A nanobody against plant intracellular Ras-group-related LRR protein 7

The surface the nanobody covers on this protein from grasses (Poaceae) is mostly loop, with a short helix and a little strand. Leucine, isoleucine, valine and aromatic side chains lie there among polar residues and exposed backbone groups.

Target sequence, possibly only part of the protein: MGCCSSRSSDSPASRVTRWRSTGIVALRDARLKEVPNEVLQVGNSLRTLDLTNNKLVEIPQEIGTLANMQRLVYVFFHVQP

Starting nanobody: QVQLVQSGGGLVQAGGSLRLSCAASVRLSSILVMGWYRQAPGKQRELVADIYFNGRTNYADSGKGRFTISRDNAKNTVYLQMNRLKPEDTAVYYCHAKLFKSLTEDAWGQGTQVTVSS

Here is the predicted structure of the unmutated complex.
């Protein structure tokens, strides 16, 4: 009975570990009103943050201090000029 | 409330150069993206160039290769260097910024006229 009770791959710790490994956080279409704190835990490993199609009114200013950020997508439609 | 104060602009002959400046009332580290739009009479406002907090830049095709956006974090200022100006570049140029803490509100400068005579 207990063999199917396992830690979800969606646990905060597991997500941060995966995100640190890839440098990519994609949280699209998630109806987010704020950026989850787990994103900040990725730290300087974060290279791409995709927040497309959410309900955000702000992004934590700490994101702007991350040295390796290459892409930040936050609009409803991802459009580059 | 963020204020954007523009300087530069004016009248120049075709082939000339101008540098536009835009000083922000906050540190540039608070700004997600900052840049320039322009609007000619009877035309829609269009992006010219912008620069993101990480230094990534984007340019509209109309100015690519002639225009350069840059920033000076110590002065909280973004610059648009416009070279080889053409009469088609005549427009009002607006500085624009979007802050991390207010994604639903944009800040705009007062506008500056750029006129390129043939």
């Amino acid at each position: 009975m207990g063999c199917c009770s396992s830690r979800s791959s969606d646990s905060p710790a597991s997500r941060v570990t995966r995100w640190r490994s890839t440098g990519i956080v994609a949280l699209r279409d998630a109806r987010l009103k704020e950026v989850p704190n787990e994103v900040l835990q990725v730290g300087n490993s974060l290279r791409t943050l995709d927040l497309t199609n959410n309900k955000l009114v702000e992004i934590p200013q700490e994101i702007g201090t991350l040295a390796n950020m290459q892409r930040l997508v936050y609009v409803f439609f991802h459009v580059q000029p | 409330q963020v204020q954007l104060v523009q300087s530069g602009g004016g009248l120049v002959q075709a082939g000339g150069s101008l540098r536009l400046s835009c000083a922000a009332s906050v540190r540039l580290s608070s700004i997600l993206v900052m840049g320039w739009y322009r609007q000619a009479p009877g035309k829609q406002r269009e992006l010219v160039a912008d620069i993101y907090f990480n230094g990534r830049t984007n340019y509209a095709d109309s100015g690519k290769g002639r225009f350069t956006i840059s920033r000076d974090n110590a002065k909280n200022t973004v610059y648009l260097q416009m070279n080889r100006l053409k009469p088609e570049d005549t427009a009002v140029y607006y500085c624009h910024a979007k802050l991390f803490k207010s994604l639903t509100e944009d800040a705009w400068g007062q506008g500056t006229q750029v006129t390129v005579s043939s």

Numbering runs sequentially along each chain, with no antibody scheme. All structures and outcomes here come from computation, and none from measurement. Each step modifies the parent, the best design so far, and every substitution is in the binder.

Our model suggests that L32R, in CDR1, greatly hinders recognition of the target. The parent's leucine rests against target Y74, whereas the arginine variant has no reliable placement. A long, charged side chain probably suits this nonpolar contact poorly, and the parent stays.

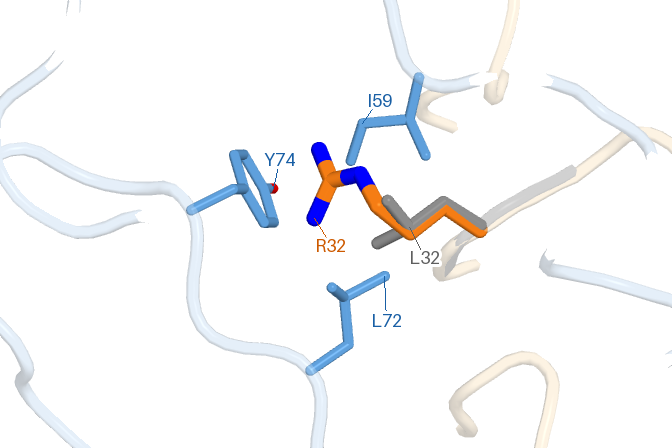
L32R beside target I59, L72 and Y74, with the old side chain in gray, the new one in orange and target residues in blue. These views use one predicted model apiece and draw its polar contacts as dashes; the discussion ignores those that don't recur across predictions.

My guess from the modelling is that L32Q with K98Q, in CDR3, weakens binding sharply. Both original side chains lean on target Y74, and with two glutamines the complex becomes uncertain. Less nonpolar cover for the ring is a plausible cause, though the two effects cannot be separated. Neither is kept.

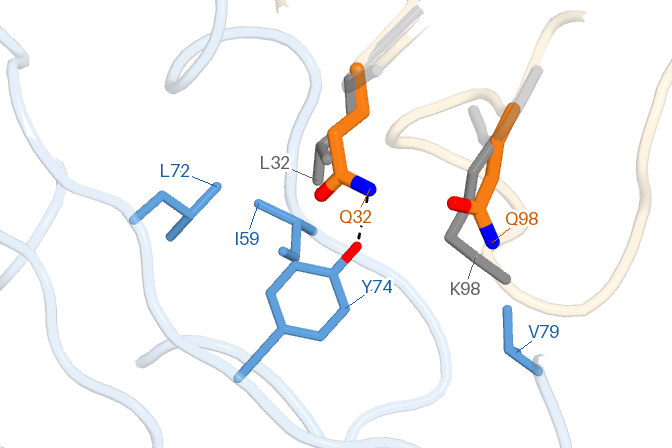
L32Q and K98Q near target I59, L72 and Y74.

In the F53W, N54S, L103D variant, the binder's predicted hold is far weaker. In the parent's CDR2, F53 lies against target G64, M69 and L72, and N54 hydrogen-bonds to the backbone of target Q70. In CDR3, L103 contacts target L56 through I59 and Y74. A bulkier ring, a shortened polar side chain or a buried charge could each explain why no convincing complex emerges, and all are dropped.

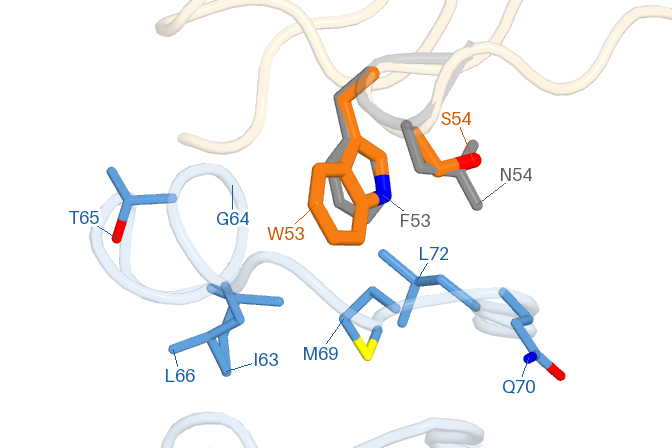
F53W and N54S near target G64, M69, Q70 and L72.

Here V33S in CDR1 and T104Y in CDR3 are examined. Predicted binding is essentially unaffected. Serine gives up the valine's marginal touch on target Y74, while tyrosine keeps the threonine's contact with target V57 and adds F76. Position 104 evidently has room for a large side chain, but the pair brings no clear gain and the parent stays.

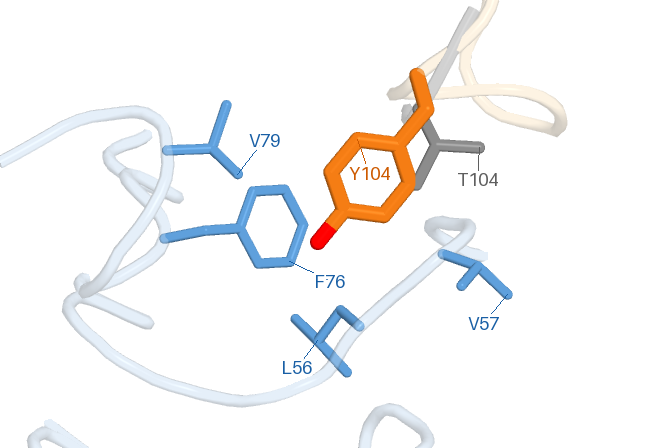
T104Y near target V57 and F76.

The model suggests that F100Y with K101Y, both in CDR3, severely impairs recognition. F100 makes a backbone-to-backbone hydrogen bond with target I59 and contacts I59, Q61 and G64, while K101 lies against target Q61. The variant has no dependable pose and is discarded. The added hydroxyl at 100 may lack a partner, or replacing the lysine may be the cost.

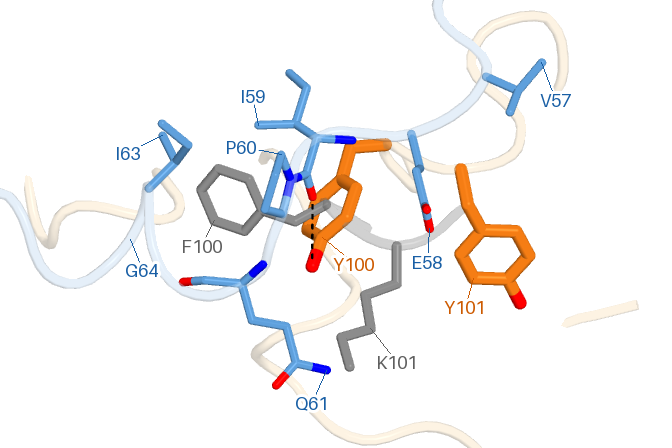
F100Y and K101Y along target E58, I59, Q61 and G64.

I expect from the prediction that L32I strengthens binding. Isoleucine keeps the contact with target Y74 and also reaches L72, and the binder's F100 picks up target I63. Since only the branching changes, the gain likely comes from a better-fitting hydrophobic shape. This variant becomes the parent.

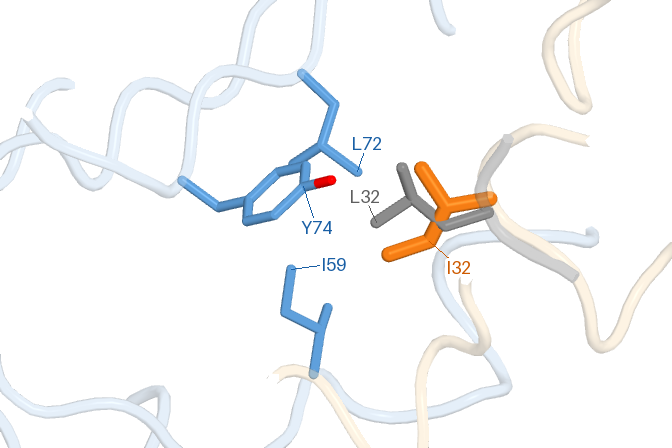
L32I beside target I59, L72 and Y74.

With Y52F in CDR2 and L103E, the modelled grip on the target is much weaker. Y52 only grazes target P81, but L103 sits among target L56, V57, I59 and Y74 and bonds to V57 backbone to backbone. The variant cannot be placed with confidence and is set aside. I suspect the glutamate, which would bring negative charge to a greasy patch next to target E58, though it is not tested alone.

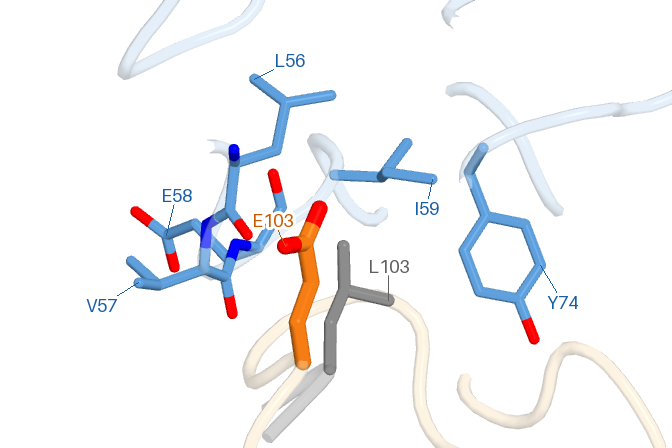
L103E among target L56, V57, E58, I59 and Y74.

Next, T104G is examined. Computed binding is greatly diminished. The threonine rests on target V57, and without it no trustworthy complex forms. Glycine removes that contact and may also loosen the backbone next to the binder's L103. The threonine stays.

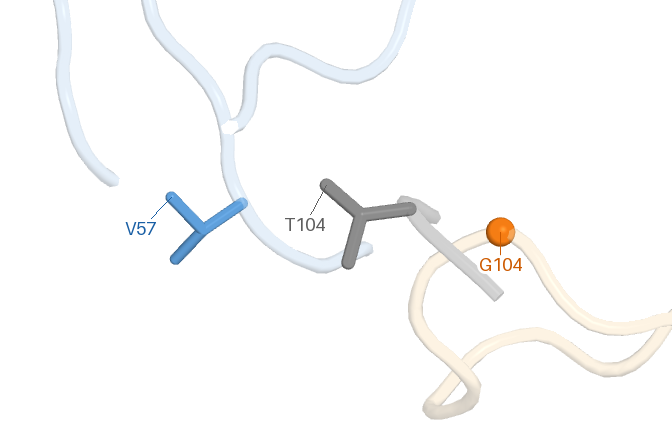
T104G beside target V57.

Our model indicates that D50S, in CDR2, together with F100Q strongly hinders recognition. D50 hardly reaches target P81, whereas F100 covers target I59, Q61, I63 and G64. Trading that ring for a flexible amide seems the likelier reason the pose becomes unreliable. Both substitutions are discarded.

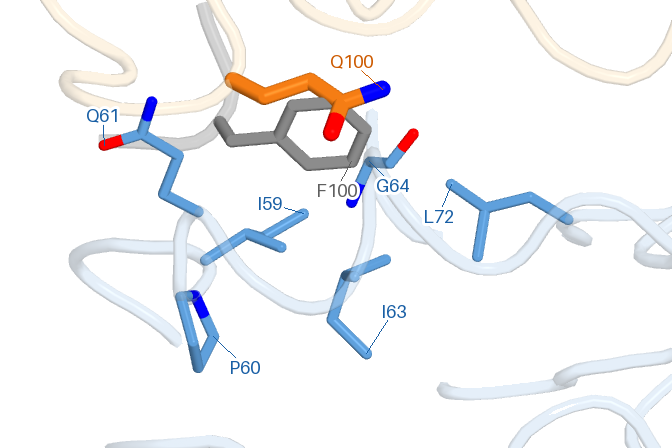
F100Q near target I59, Q61, I63 and G64.

My reading of the prediction is that S29K, in CDR1, with F100I weakens binding drastically. S29 only skims target Q61 and G64, where the F100 ring also sits, and the variant finds no settled position. Isoleucine may be too small to replace the ring despite being hydrophobic, although the lysine could also interfere. The parent is unchanged.

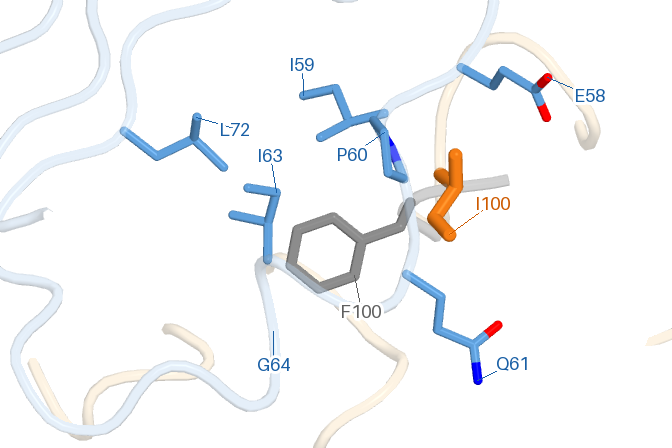
F100I near target I59, Q61, I63 and G64.

In the S30A, Y52E, L103I variant, the binder's hold is predicted to be stronger. In CDR1, alanine gives up the serine's hydrogen bond to target Q61, and E52 makes no lasting contact. I103 keeps the leucine's partners, including the backbone bond to target V57. These contacts do not explain the gain. Isoleucine may favor an extended backbone, but no substitution can be credited alone, and all three enter the parent.

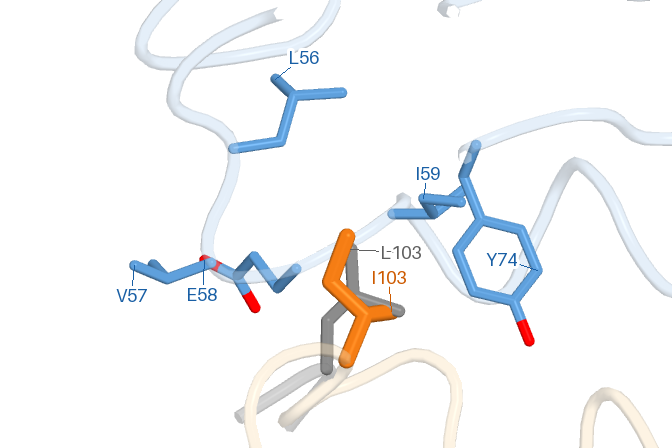
L103I among target L56, V57, E58, I59 and Y74.

Here F100W and T104R are examined together. Modelled binding is enhanced. Tryptophan preserves the backbone bond to target I59 and covers I59, Q61, I63, G64 and now L72, which the binder's I32 no longer touches. Arginine keeps target V57, adds F76 and hydrogen-bonds to the backbone of target N54 and L56. The binder's S29 also gains a backbone hydrogen bond to target Q61. A broader ring and a long hydrogen-bond donor both plausibly help, and the pair is carried forward.

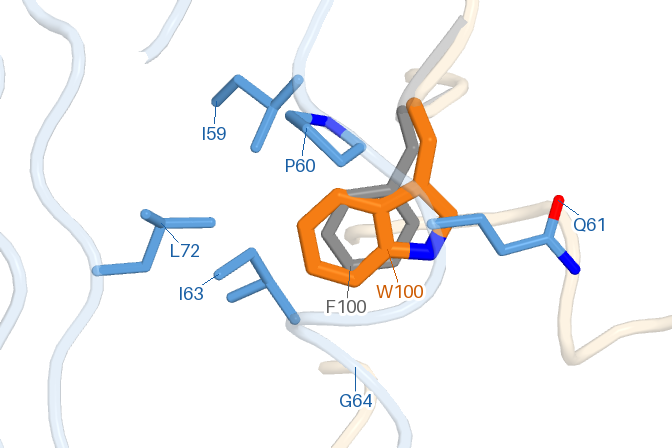
F100W near target I59, Q61, I63, G64 and L72.

The model suggests that R56S, in CDR2, with K98N makes little difference to recognition. The binder's R56 only brushes target Q70, and serine makes no stable contact. Asparagine at 98 still lies against target Y74 and adds a hydrogen bond to it. Lysine's charge thus appears dispensable here, but the parent is retained.

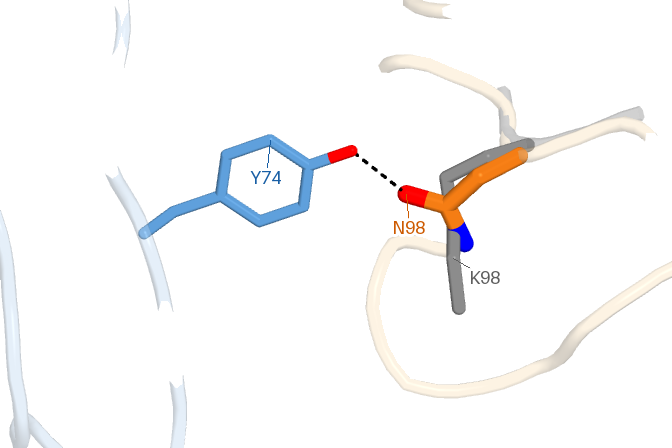
K98N beside target Y74.

My guess, given the computed result, is that K98Y, I103M and R104L together weaken binding greatly. In the parent, K98 and I103 both touch target Y74, and R104 bonds to the backbone of target N54 and L56. Leucine cannot make those side-chain bonds, methionine is more flexible than isoleucine, and tyrosine may crowd Y74. Any of these could leave the pose as uncertain as it is, and none is kept.

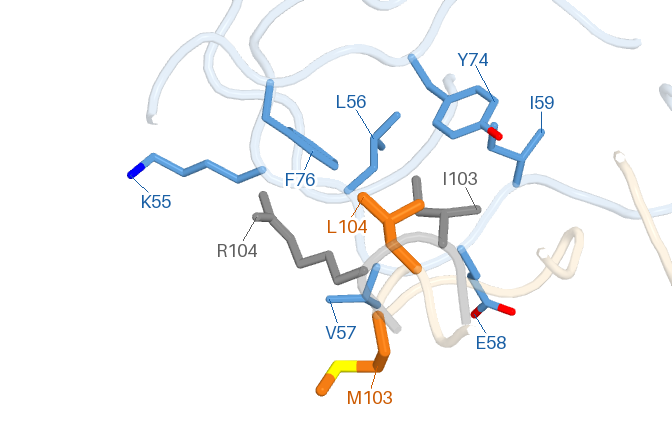
I103M and R104L near target L56, V57, I59, Y74 and F76.

In the F53L, K98Q variant, the predicted hold is far weaker, with no credible arrangement of the two chains. Leucine may cover target G64, M69 and L72 less well than the flat phenyl ring. However, K98Q alters the contact with target Y74 and also appeared in an earlier poor variant, so the cause is unresolved. The parent stays.

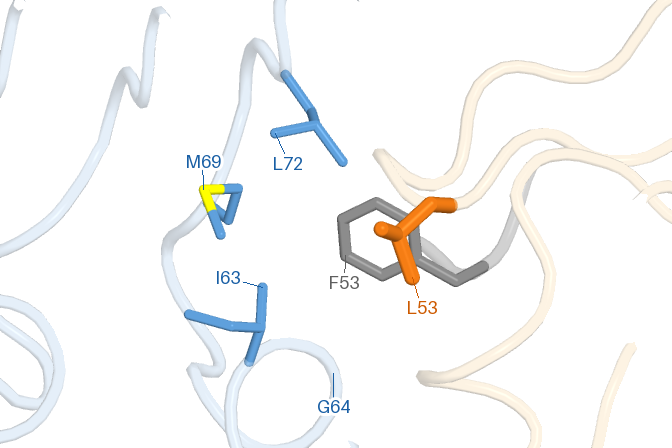
F53L near target G64, M69 and L72.

Here F53S, S102Y in CDR3, and R104Q are examined. Predicted binding is much diminished, and no well-defined complex results. Serine removes the ring from target M69 and L72, tyrosine adds bulk where S102 scarcely meets target V57 and E58, and glutamine may fall short of the backbone that R104 reaches. All three are dropped.

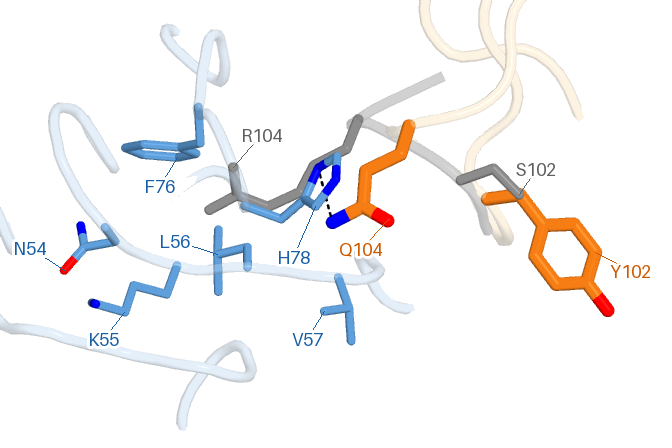
R104Q and S102Y near target N54, L56, V57 and F76.

The best design carries S30A, L32I, Y52E, F100W, L103I and T104R. Its modelled interface is confident, and it is predicted to bind far better than the start.

Final nanobody: QVQLVQSGGGLVQAGGSLRLSCAASVRLSAIIVMGWYRQAPGKQRELVADIEFNGRTNYADSGKGRFTISRDNAKNTVYLQMNRLKPEDTAVYYCHAKLWKSIREDAWGQGTQVTVSS

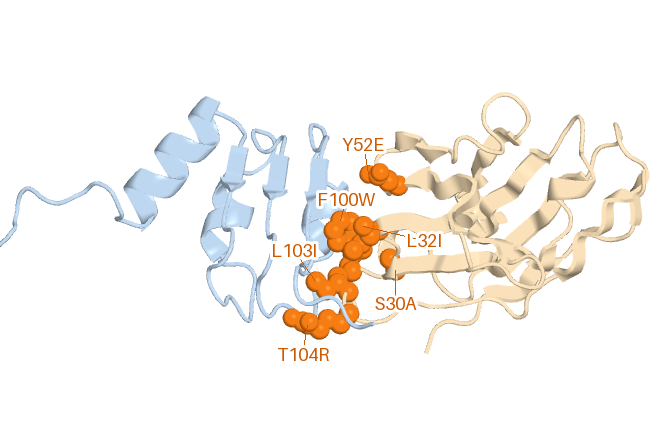
The final complex, with the target in pale blue, the binder in pale orange and side chains that differ from the start as orange spheres.

The predictions favor a binder whose CDR3 pairs with the target backbone, position 100 with I59 and position 103 with V57, surrounded by nonpolar packing. They prefer a large aromatic at 100, with tryptophan in the best design, and a branched hydrophobe at 103. At 104, arginine covers target V57 and F76 while bonding to nearby backbone. Isoleucine at 32 and the residue at 98, where lysine or asparagine serves, meet target Y74. The best design also retains the binder's F53 against target G64, M69 and L72, its N54 bonded to the backbone of target M69 and Q70, and its K101 in a salt bridge with target E58.

The predictions argue against arginine at 32 and glycine at 104, each tested alone. With less certainty, because other substitutions came along, they disfavor acids at 103, glutamine at 32 or 98, tyrosine or smaller side chains at 100, and replacing F53. Binder positions 30, 33, 52 and 56 appear more tolerant of change.